The target is an Actinomycetes protein of the isocitrate lyase/phosphoenolpyruvate mutase family, possibly a single domain of it. Its binding site is a largely hydrophobic surface of β-strands flanked by helices and loops.

Target sequence: MSDIAAQVLYEQFVELHRGPDTFIMPNAWDGPSALLFKEAGFKSIATSSAAFAATLGRIDGIHAVSRDTHLDHAALLTSVSGLPINGDFEDGYGATPEGVRATVDAAIARGLAGIGVEDTTGDPSNPIRDFDDAVRRIEAAAAAAHGRIVLTGRTDNFLWGISDIDDTIRRLSAYAEAGADVLFGHIIDLIKG

The starting design is a 63-residue minibinder: MDLKSLPFSVVKGKIMVEVETELPDDGDEVIIEVVFIDPFDDSSEIVTVIIRIENGKLSVEIE

The predicted pose of the binder on its target:
């Protein structure tokens, strides 16, 4: 994909977020599903690491599919649909903030319009990354992403059964300040009741 | 993965939520109310998502 084509998709994705209307981004798992969603009129598509791993006959788990295989998958969805693709890139596929930054650079090079980085460790016994470490990882991602790819900062407390709304809000606030453009916290059930 | 299931994200401004629903039968619809809570000022908004399948064709509306 040319740099010009990738820039157009990024700008389209930015405009979806800046517009007054809510938009919907379905998870596609292969070329046919991406084409179906394009034909149904969706304006963007997300990858799902779980759905993609399943198409390969693998059990979902952190890094069940390699970073580069996931990038090839996202590029296929881009090519088939011509739509902005948001990549669900788990913890950022890096042991360090520099590794996360490298993942963001690689996603930009493959023409993704968005990328999500979450604070999961992938270890059920200690599932949520240390707060300061998670913030540094988002900072590194944002430094690469700025003006080139939409960055979603994601906290997985509720996904792992940690019902700590205060920590969730604290993390989301910190990720926004660190440079995340979009926030995702699994807090759909958090209507004050 | 359930072939009668559709996971999707609903995005409003800087807030994303993920939703999963069973797809309706052909000629039918499913209606989902998504509540957006702004974590910074505790305000909320309800967005209605309508998913239809008609003659094997998927469509989605937001109200």
């Amino acid at each position: 994909m040319s740099d010009i084509a990738a820039q157009v998709l990024y700008e389209q994705f930015v405009e979806l977020h800046r517009g007054p209307d809510t938009f919907i981004m379905p998870n596609a798992w292969d070329g046919p599903s991406a084409l179906l969603f394009k034909e149904a009129g969706f304006k963007s598509i997300a990858t799902s690491s779980a759905a993609f791993a399943a198409t390969l006959g693998r059990i979902d788990g952190i890094h069940a599919v390699s970073r580069d295989t996931h990038l090839d998958h996202a590029a296929l969805l881009t090519s088939v649909s011509g739509l902005p693709i948001n990549g669900d890139f788990e913890d950022g596929y890096g042991a360090t903030p520099e590794g996360v930054r490298a993942t963001v650079d690689a996603a930009i090079a493959r023409g993704l319009a968005g990328i999500g980085v979450e604070d999961t460790t992938g270890d059920p016994s200690n599932p949520i990354r240390d707060f300061d470490d998670a913030v540094r990882r988002i900072e590194a991602a944002a430094a690469a992403a700025h003006g080139r790819i939409v960055l979603t900062g994601r906290t997985d407390n509720f996904l792992w059964g940690i019902s700590d709304i205060d920590d969730t809000i604290r993390r989301l606030s910190a990720y926004a300040e660190a440079g995340a453009d979009v926030l995702f916290g699994h807090i759909i059930d958090l209507i004050k009741g | 993965m359930d072939l009668k299931s559709l996971p999707f994200s609903v995005v409003k401004g800087k807030i994303m939520v993920e939703v999963e629903t069973e797809l309706p039968d052909d000629g039918d619809e499913v209606i989902i109310e998504v509540v957006f809570i702004d974590p910074f000022d505790d305000s909320s908004e309800i967005v209605t998502v309508i998913i239809r399948i008609e003659n094997g064709k998927l469509s989605v509306e937001i109200e």

Its first strand pairs with the target backbone from Phe23 to Asn27, and its second with target Leu183. All structures and binding effects described here are computed, not measured.

The first round tries Lys12Asn + Met16Val. Binder Lys12 grazes target Pro20 and Thr22, while Met16 rests against target Met25, Val182 and Phe184. The variant ranks level with the start and is set aside. Val16 loses Met25 but keeps the backbone hydrogen bond to target Leu183, suggesting that methionine's reach is dispensable.

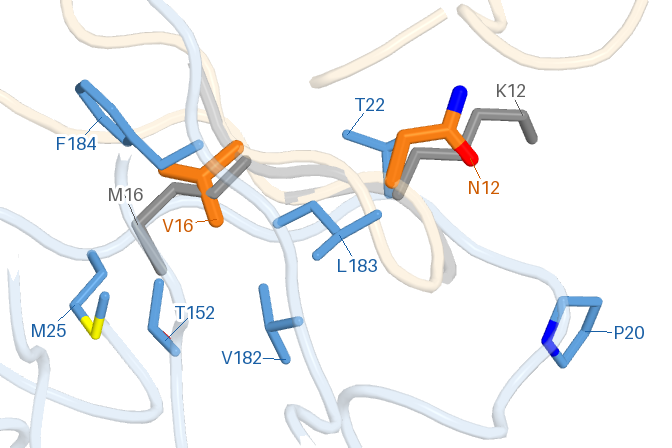
Met16Val + Lys12Asn near target Thr22, Met25 and Phe184, with old side chains gray, new ones orange and target residues blue. These views use one predicted model apiece and draw its polar contacts as dashes; the description keeps to bonds found in a majority of the models.

Phe8Glu + Asp42Val changes a ring lying on target Ile24 and Pro26, and an aspartate with no lasting target contact. The pair scores far below the start, and no reliable binding mode emerges. Putting a charge on a hydrophobic patch is a likely cause, though Val42 may contribute.

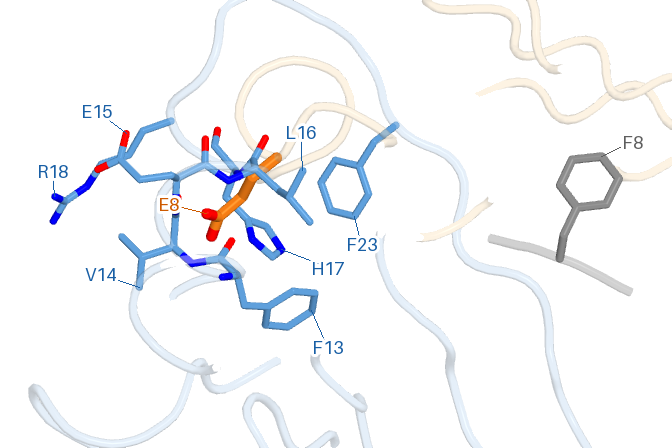
Phe8Glu overlaid on the earlier pose, with target His17, Arg18 and Phe23.

Val11Ile + Met16Glu alters the valine against target Phe23 and, again, the methionine over Met25, Val182 and Phe184. The predicted effect is positive, and this becomes the current lead. Ile11 extends to target Met25, while Glu16 gives up Met25 and Val182 but retains Phe184. Isoleucine may fill space that methionine vacates, but neither substitution can be credited alone.

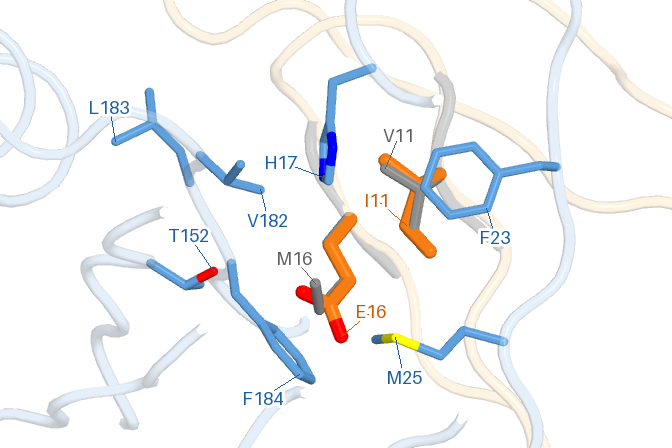
Met16Glu + Val11Ile beside target Phe23, Met25 and Phe184.

Pro7Asp replaces a proline that touches target Asn27 and bonds to its backbone. It is predicted to stabilize the complex greatly and is carried forward. Asp7 preserves those contacts and adds a side-chain hydrogen bond to Asn27. Removing proline also supplies a backbone NH and frees the strand's geometry, which may matter as much.

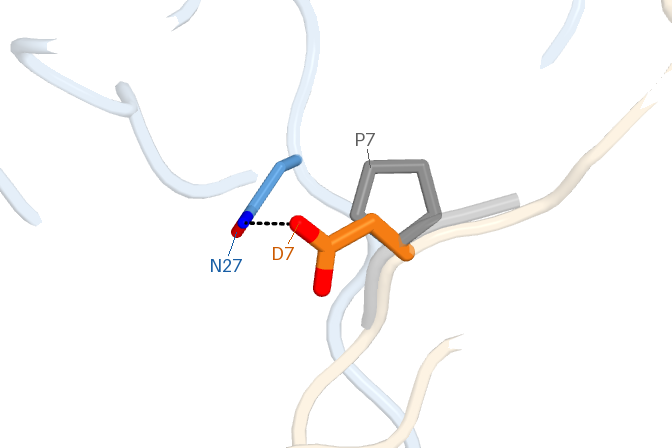
Pro7Asp beside target Asn27.

The next round combines Leu3Val + Phe8Leu + Glu18Ile + Ile62Ser. In the current lead, Leu3 touches target Trp29 and Phe37, Phe8 covers Ile24 and Pro26, Glu18 meets Asn27 and Phe184, and Ile62 spans Thr22 to Ile24. The variant ranks far lower. Val3 loses Phe37, Ser62 only brushes the target, and the side-chain hydrogen bonds to Asn27 vanish, though Leu8 keeps its partners. Shrinking several hydrophobic side chains together probably leaves the interface underfilled.

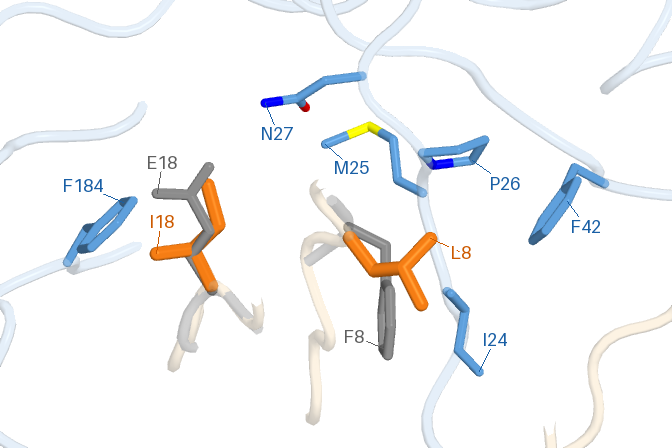
Phe8Leu and Glu18Ile among target Ile24, Pro26, Asn27 and Phe184.

Glu18Leu alone removes the glutamate that hydrogen-bonds to target Asn27 and leans on Phe184. The ranking hardly moves, so Glu18 stays. Leu18 still touches Phe184, but neither it nor binder Asp7 makes a side-chain bond to Asn27. Those bonds thus appear inessential, hinting that Pro7Asp helps partly through proline's removal.

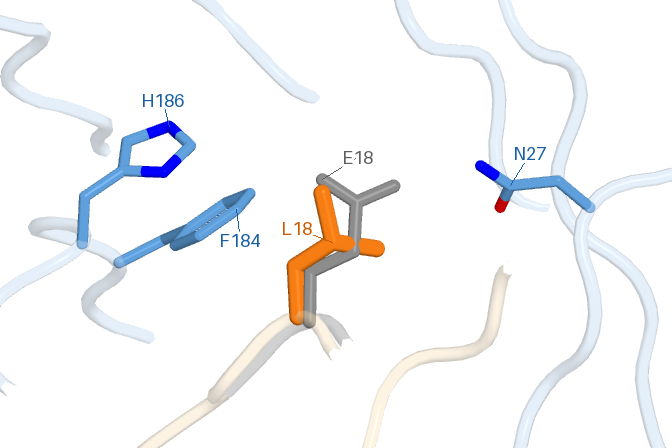
Glu18Leu near target Asn27, Phe184 and His186.

Val10Gly + Glu16Lys changes a valine skimming target Thr22 to Ile24 and the glutamate on Phe184. The predicted effect is strongly negative, and the binder finds no dependable placement. Glycine could loosen the pairing strand, or a positive charge could be unsuitable at position 16.

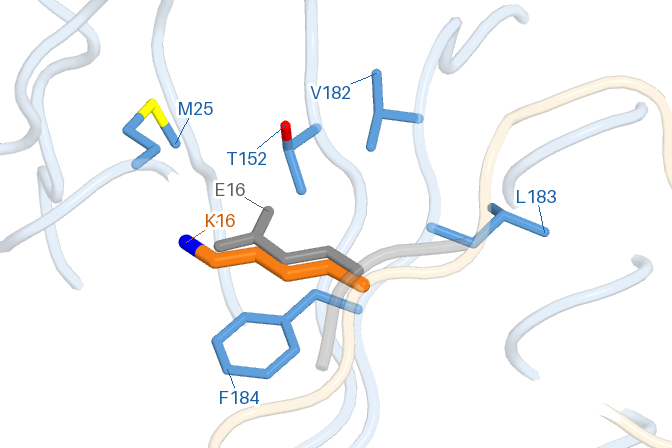
Glu16Lys near target Met25, Val182 and Phe184.

Ile11Leu + Ile32Thr involves one isoleucine against target Phe23 and Met25 and another against Lys192. This variant scores far below the current lead, with its docking uncertain. Leucine favors strands less than isoleucine does, and threonine may weaken the binder's hydrophobic packing, but the cause is unresolved.

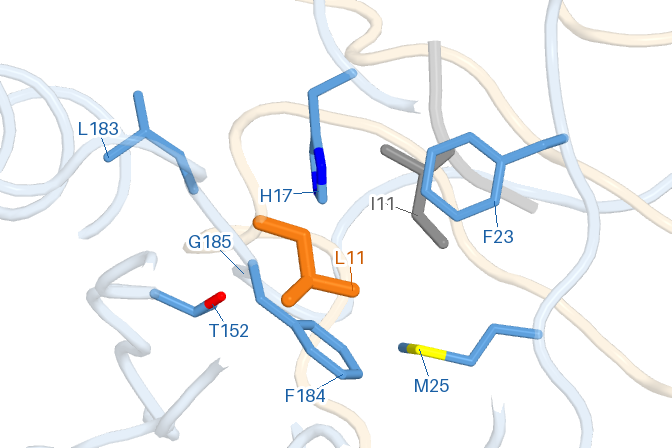
Ile11Leu overlaid on the earlier pose, near target His17, Phe23 and Met25.

In Ile37Tyr + Phe40Leu, the isoleucine has no persistent target partner, and the phenylalanine sits on target Ser173 and Leu183. The pair ranks higher and becomes the current lead. Tyr37 reaches target Ile169 and Ile187, Leu40 adds Ala176, and binder Pro39 and Ile15 pick up Leu172 and Leu183, respectively. Better coverage of this nonpolar face seems to outweigh contacts lost at the target's C-terminus.

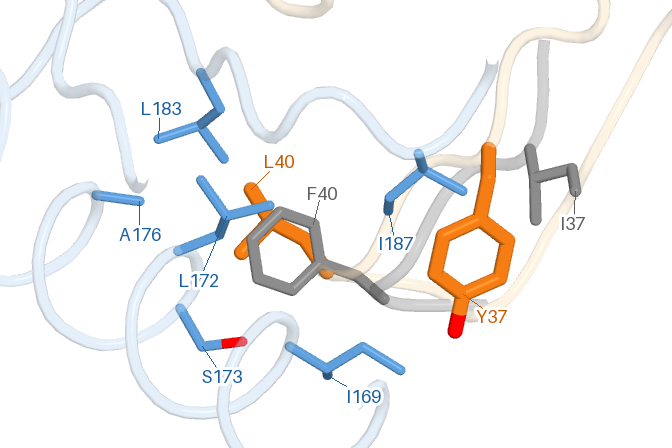
Phe40Leu + Ile37Tyr against target Ile169, Ala176, Leu183 and Ile187.

Ser9Thr + Ile62Leu modifies a serine paired with target Met25 and the isoleucine across Thr22 to Ile24. These conservative substitutions are predicted to destabilize the complex severely. Both new residues keep the same partners, so the contacts do not explain the drop.

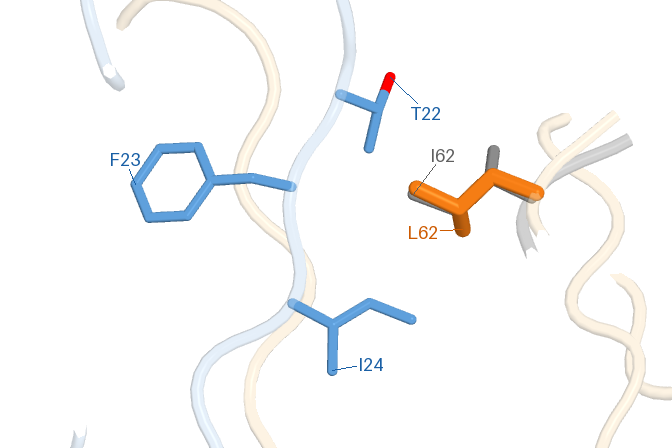
Ile62Leu beside target Thr22, Phe23 and Ile24.

Glu16Phe + Leu40Phe puts rings in place of the glutamate on target Phe184 and the leucine on Ser173, Ala176 and Leu183. The design ranks far lower, and no trustworthy complex is predicted. Since earlier leads accommodate Phe40, crowding by Phe16 is the likelier explanation, though it is not tested alone.

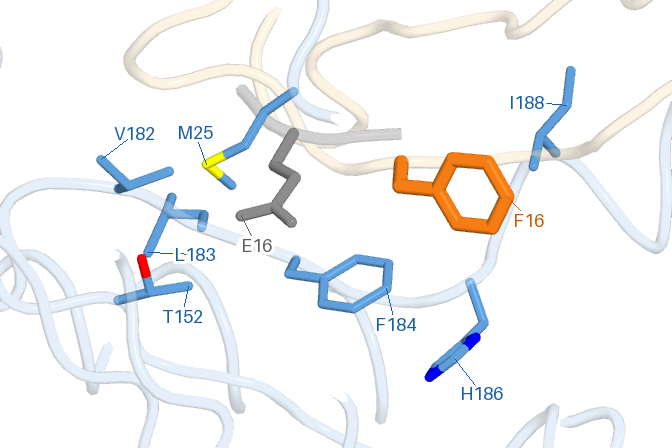
Glu16Phe overlaid on the earlier pose, near target Met25, Val182 and Phe184.

Glu16Asp + Leu40Ile revisits those residues and their patches around target Phe184 and Ala176. The predicted effect is neutral, and the pair is not kept. Asp16 retains Phe184 and the backbone bond to Leu183, while Ile40 touches only Ser173. A shorter acid and a differently branched aliphatic side chain appear tolerable together.

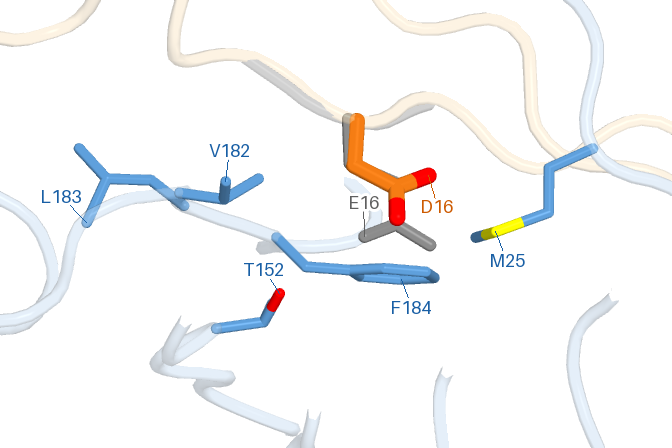
Glu16Asp near target Met25, Leu183 and Phe184.

Another round brings Met1Leu + Val35Pro + Phe36Ile + Pro39Val. Binder Met1 touches target Trp29, Pro32, Ser33 and Leu36, Val35 meets Ile188, Phe36 meets Thr22, and Pro39 rests on Ile169 and Leu172. The combination scores above the current lead and replaces it. Leu1 keeps only Leu36, Ile36 leaves the target, Pro35 and Val39 hold their predecessors' partners, and binder Leu3 gains Phe37. With contacts mostly lost, the benefit may lie in the binder's own shape.

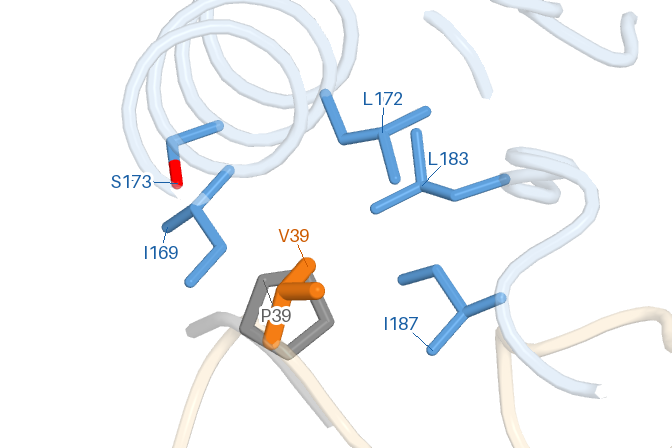
Pro39Val near target Ile169 and Leu172.

Lys14Glu + Val47Phe changes a lysine whose backbone bonds to target Leu183 and a valine against Thr22. The predicted effect is negative. Both interactions survive, but binder Leu3 loses target Phe37 and Ile62 loses Phe23. The larger ring may shift the sheet, or Glu14 may be repelled by nearby target Asp181.

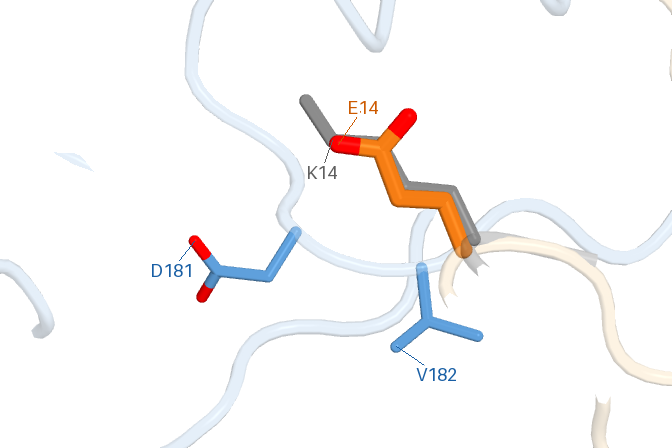
Lys14Glu near target Asp181 and Val182.

Ile11Glu + Lys12Met replaces the isoleucine on target Phe23 and Met25 and the lysine on Thr22. The variant scores about the same as the current lead, which stands. Glu11 keeps its backbone bond and both partners while reaching target His17, and Met12 stays on Thr22. Position 11 apparently needs neither branching nor a wholly nonpolar side chain, so lost branching alone is unlikely to explain the Ile11Leu round.

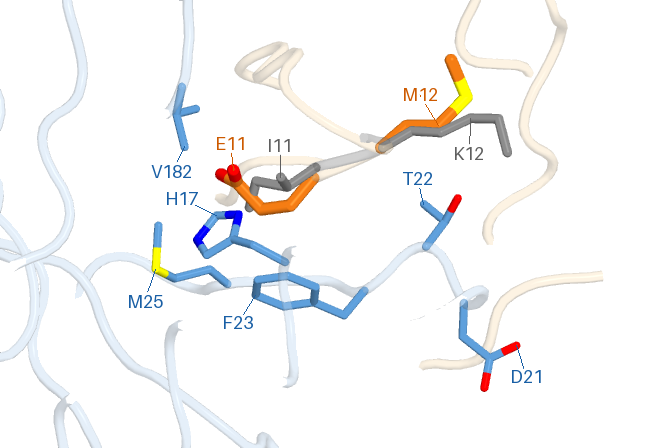
Ile11Glu + Lys12Met near target His17, Thr22, Phe23 and Met25.

Leu40Tyr enlarges the residue on target Ala176 and Leu183. It is predicted to destabilize the complex and is dropped. Tyr40 touches the same residues, but binder Ile15 loses Leu183. This spot probably suits a compact aliphatic group better than a bulky, polar-tipped ring.

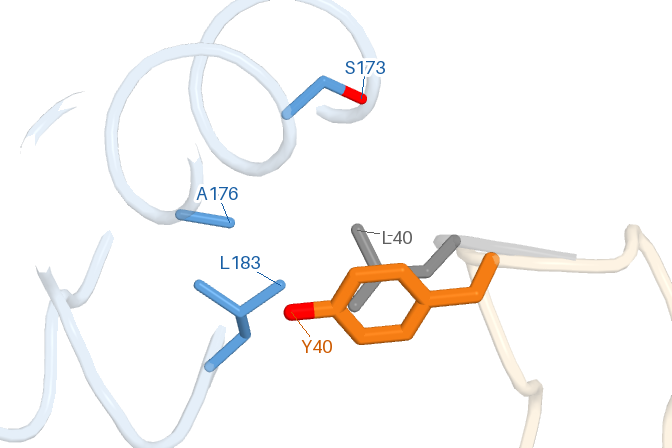
Leu40Tyr near target Ser173, Ala176 and Leu183.

The best design overall carries Met1Leu + Pro7Asp + Val11Ile + Met16Glu + Val35Pro + Phe36Ile + Ile37Tyr + Pro39Val + Phe40Leu. It ranks far higher than the start, and its interface is predicted with confidence.

Final sequence: LDLKSLDFSVIKGKIEVEVETELPDDGDEVIIEVPIYDVLDDSSEIVTVIIRIENGKLSVEIE

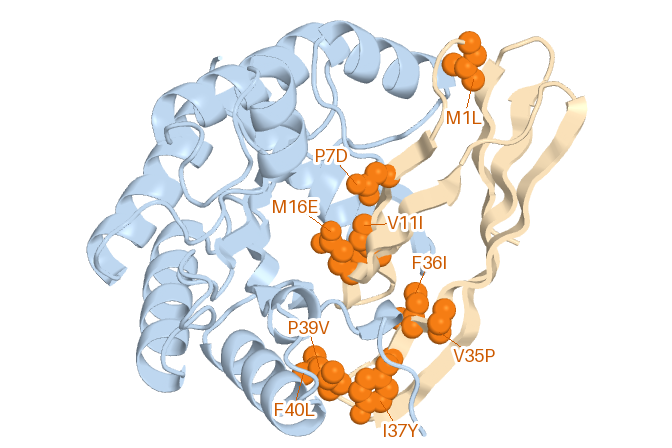
The final complex, with target pale blue, binder pale orange and side chains that differ from the start as orange spheres.

For this target, the predictions favor backbone pairing, with binder positions 7, 9 and 11 along target Asn27, Met25 and Phe23, and positions 14 and 16 at Leu183. Aspartate is clearly preferred to proline at 7. Position 11 accommodates isoleucine, valine or glutamate, position 16 an acid, valine or methionine, and position 18 glutamate or leucine.

Around these strands, the favored design places hydrophobic side chains: Phe8 and Ile62 near target Ile24, leucines 3, 6 and 58 on Phe37, Tyr37 and Val39 on Ile169, and Leu40 on Ala176 and Leu183. The predictions argue directly against tyrosine at 40. On the weaker evidence of combined substitutions, they also discourage replacing Phe8 or Ile62, and introducing threonine at 9, glycine at 10, leucine at 11, glutamate at 14, lysine or phenylalanine at 16, or phenylalanine at 47.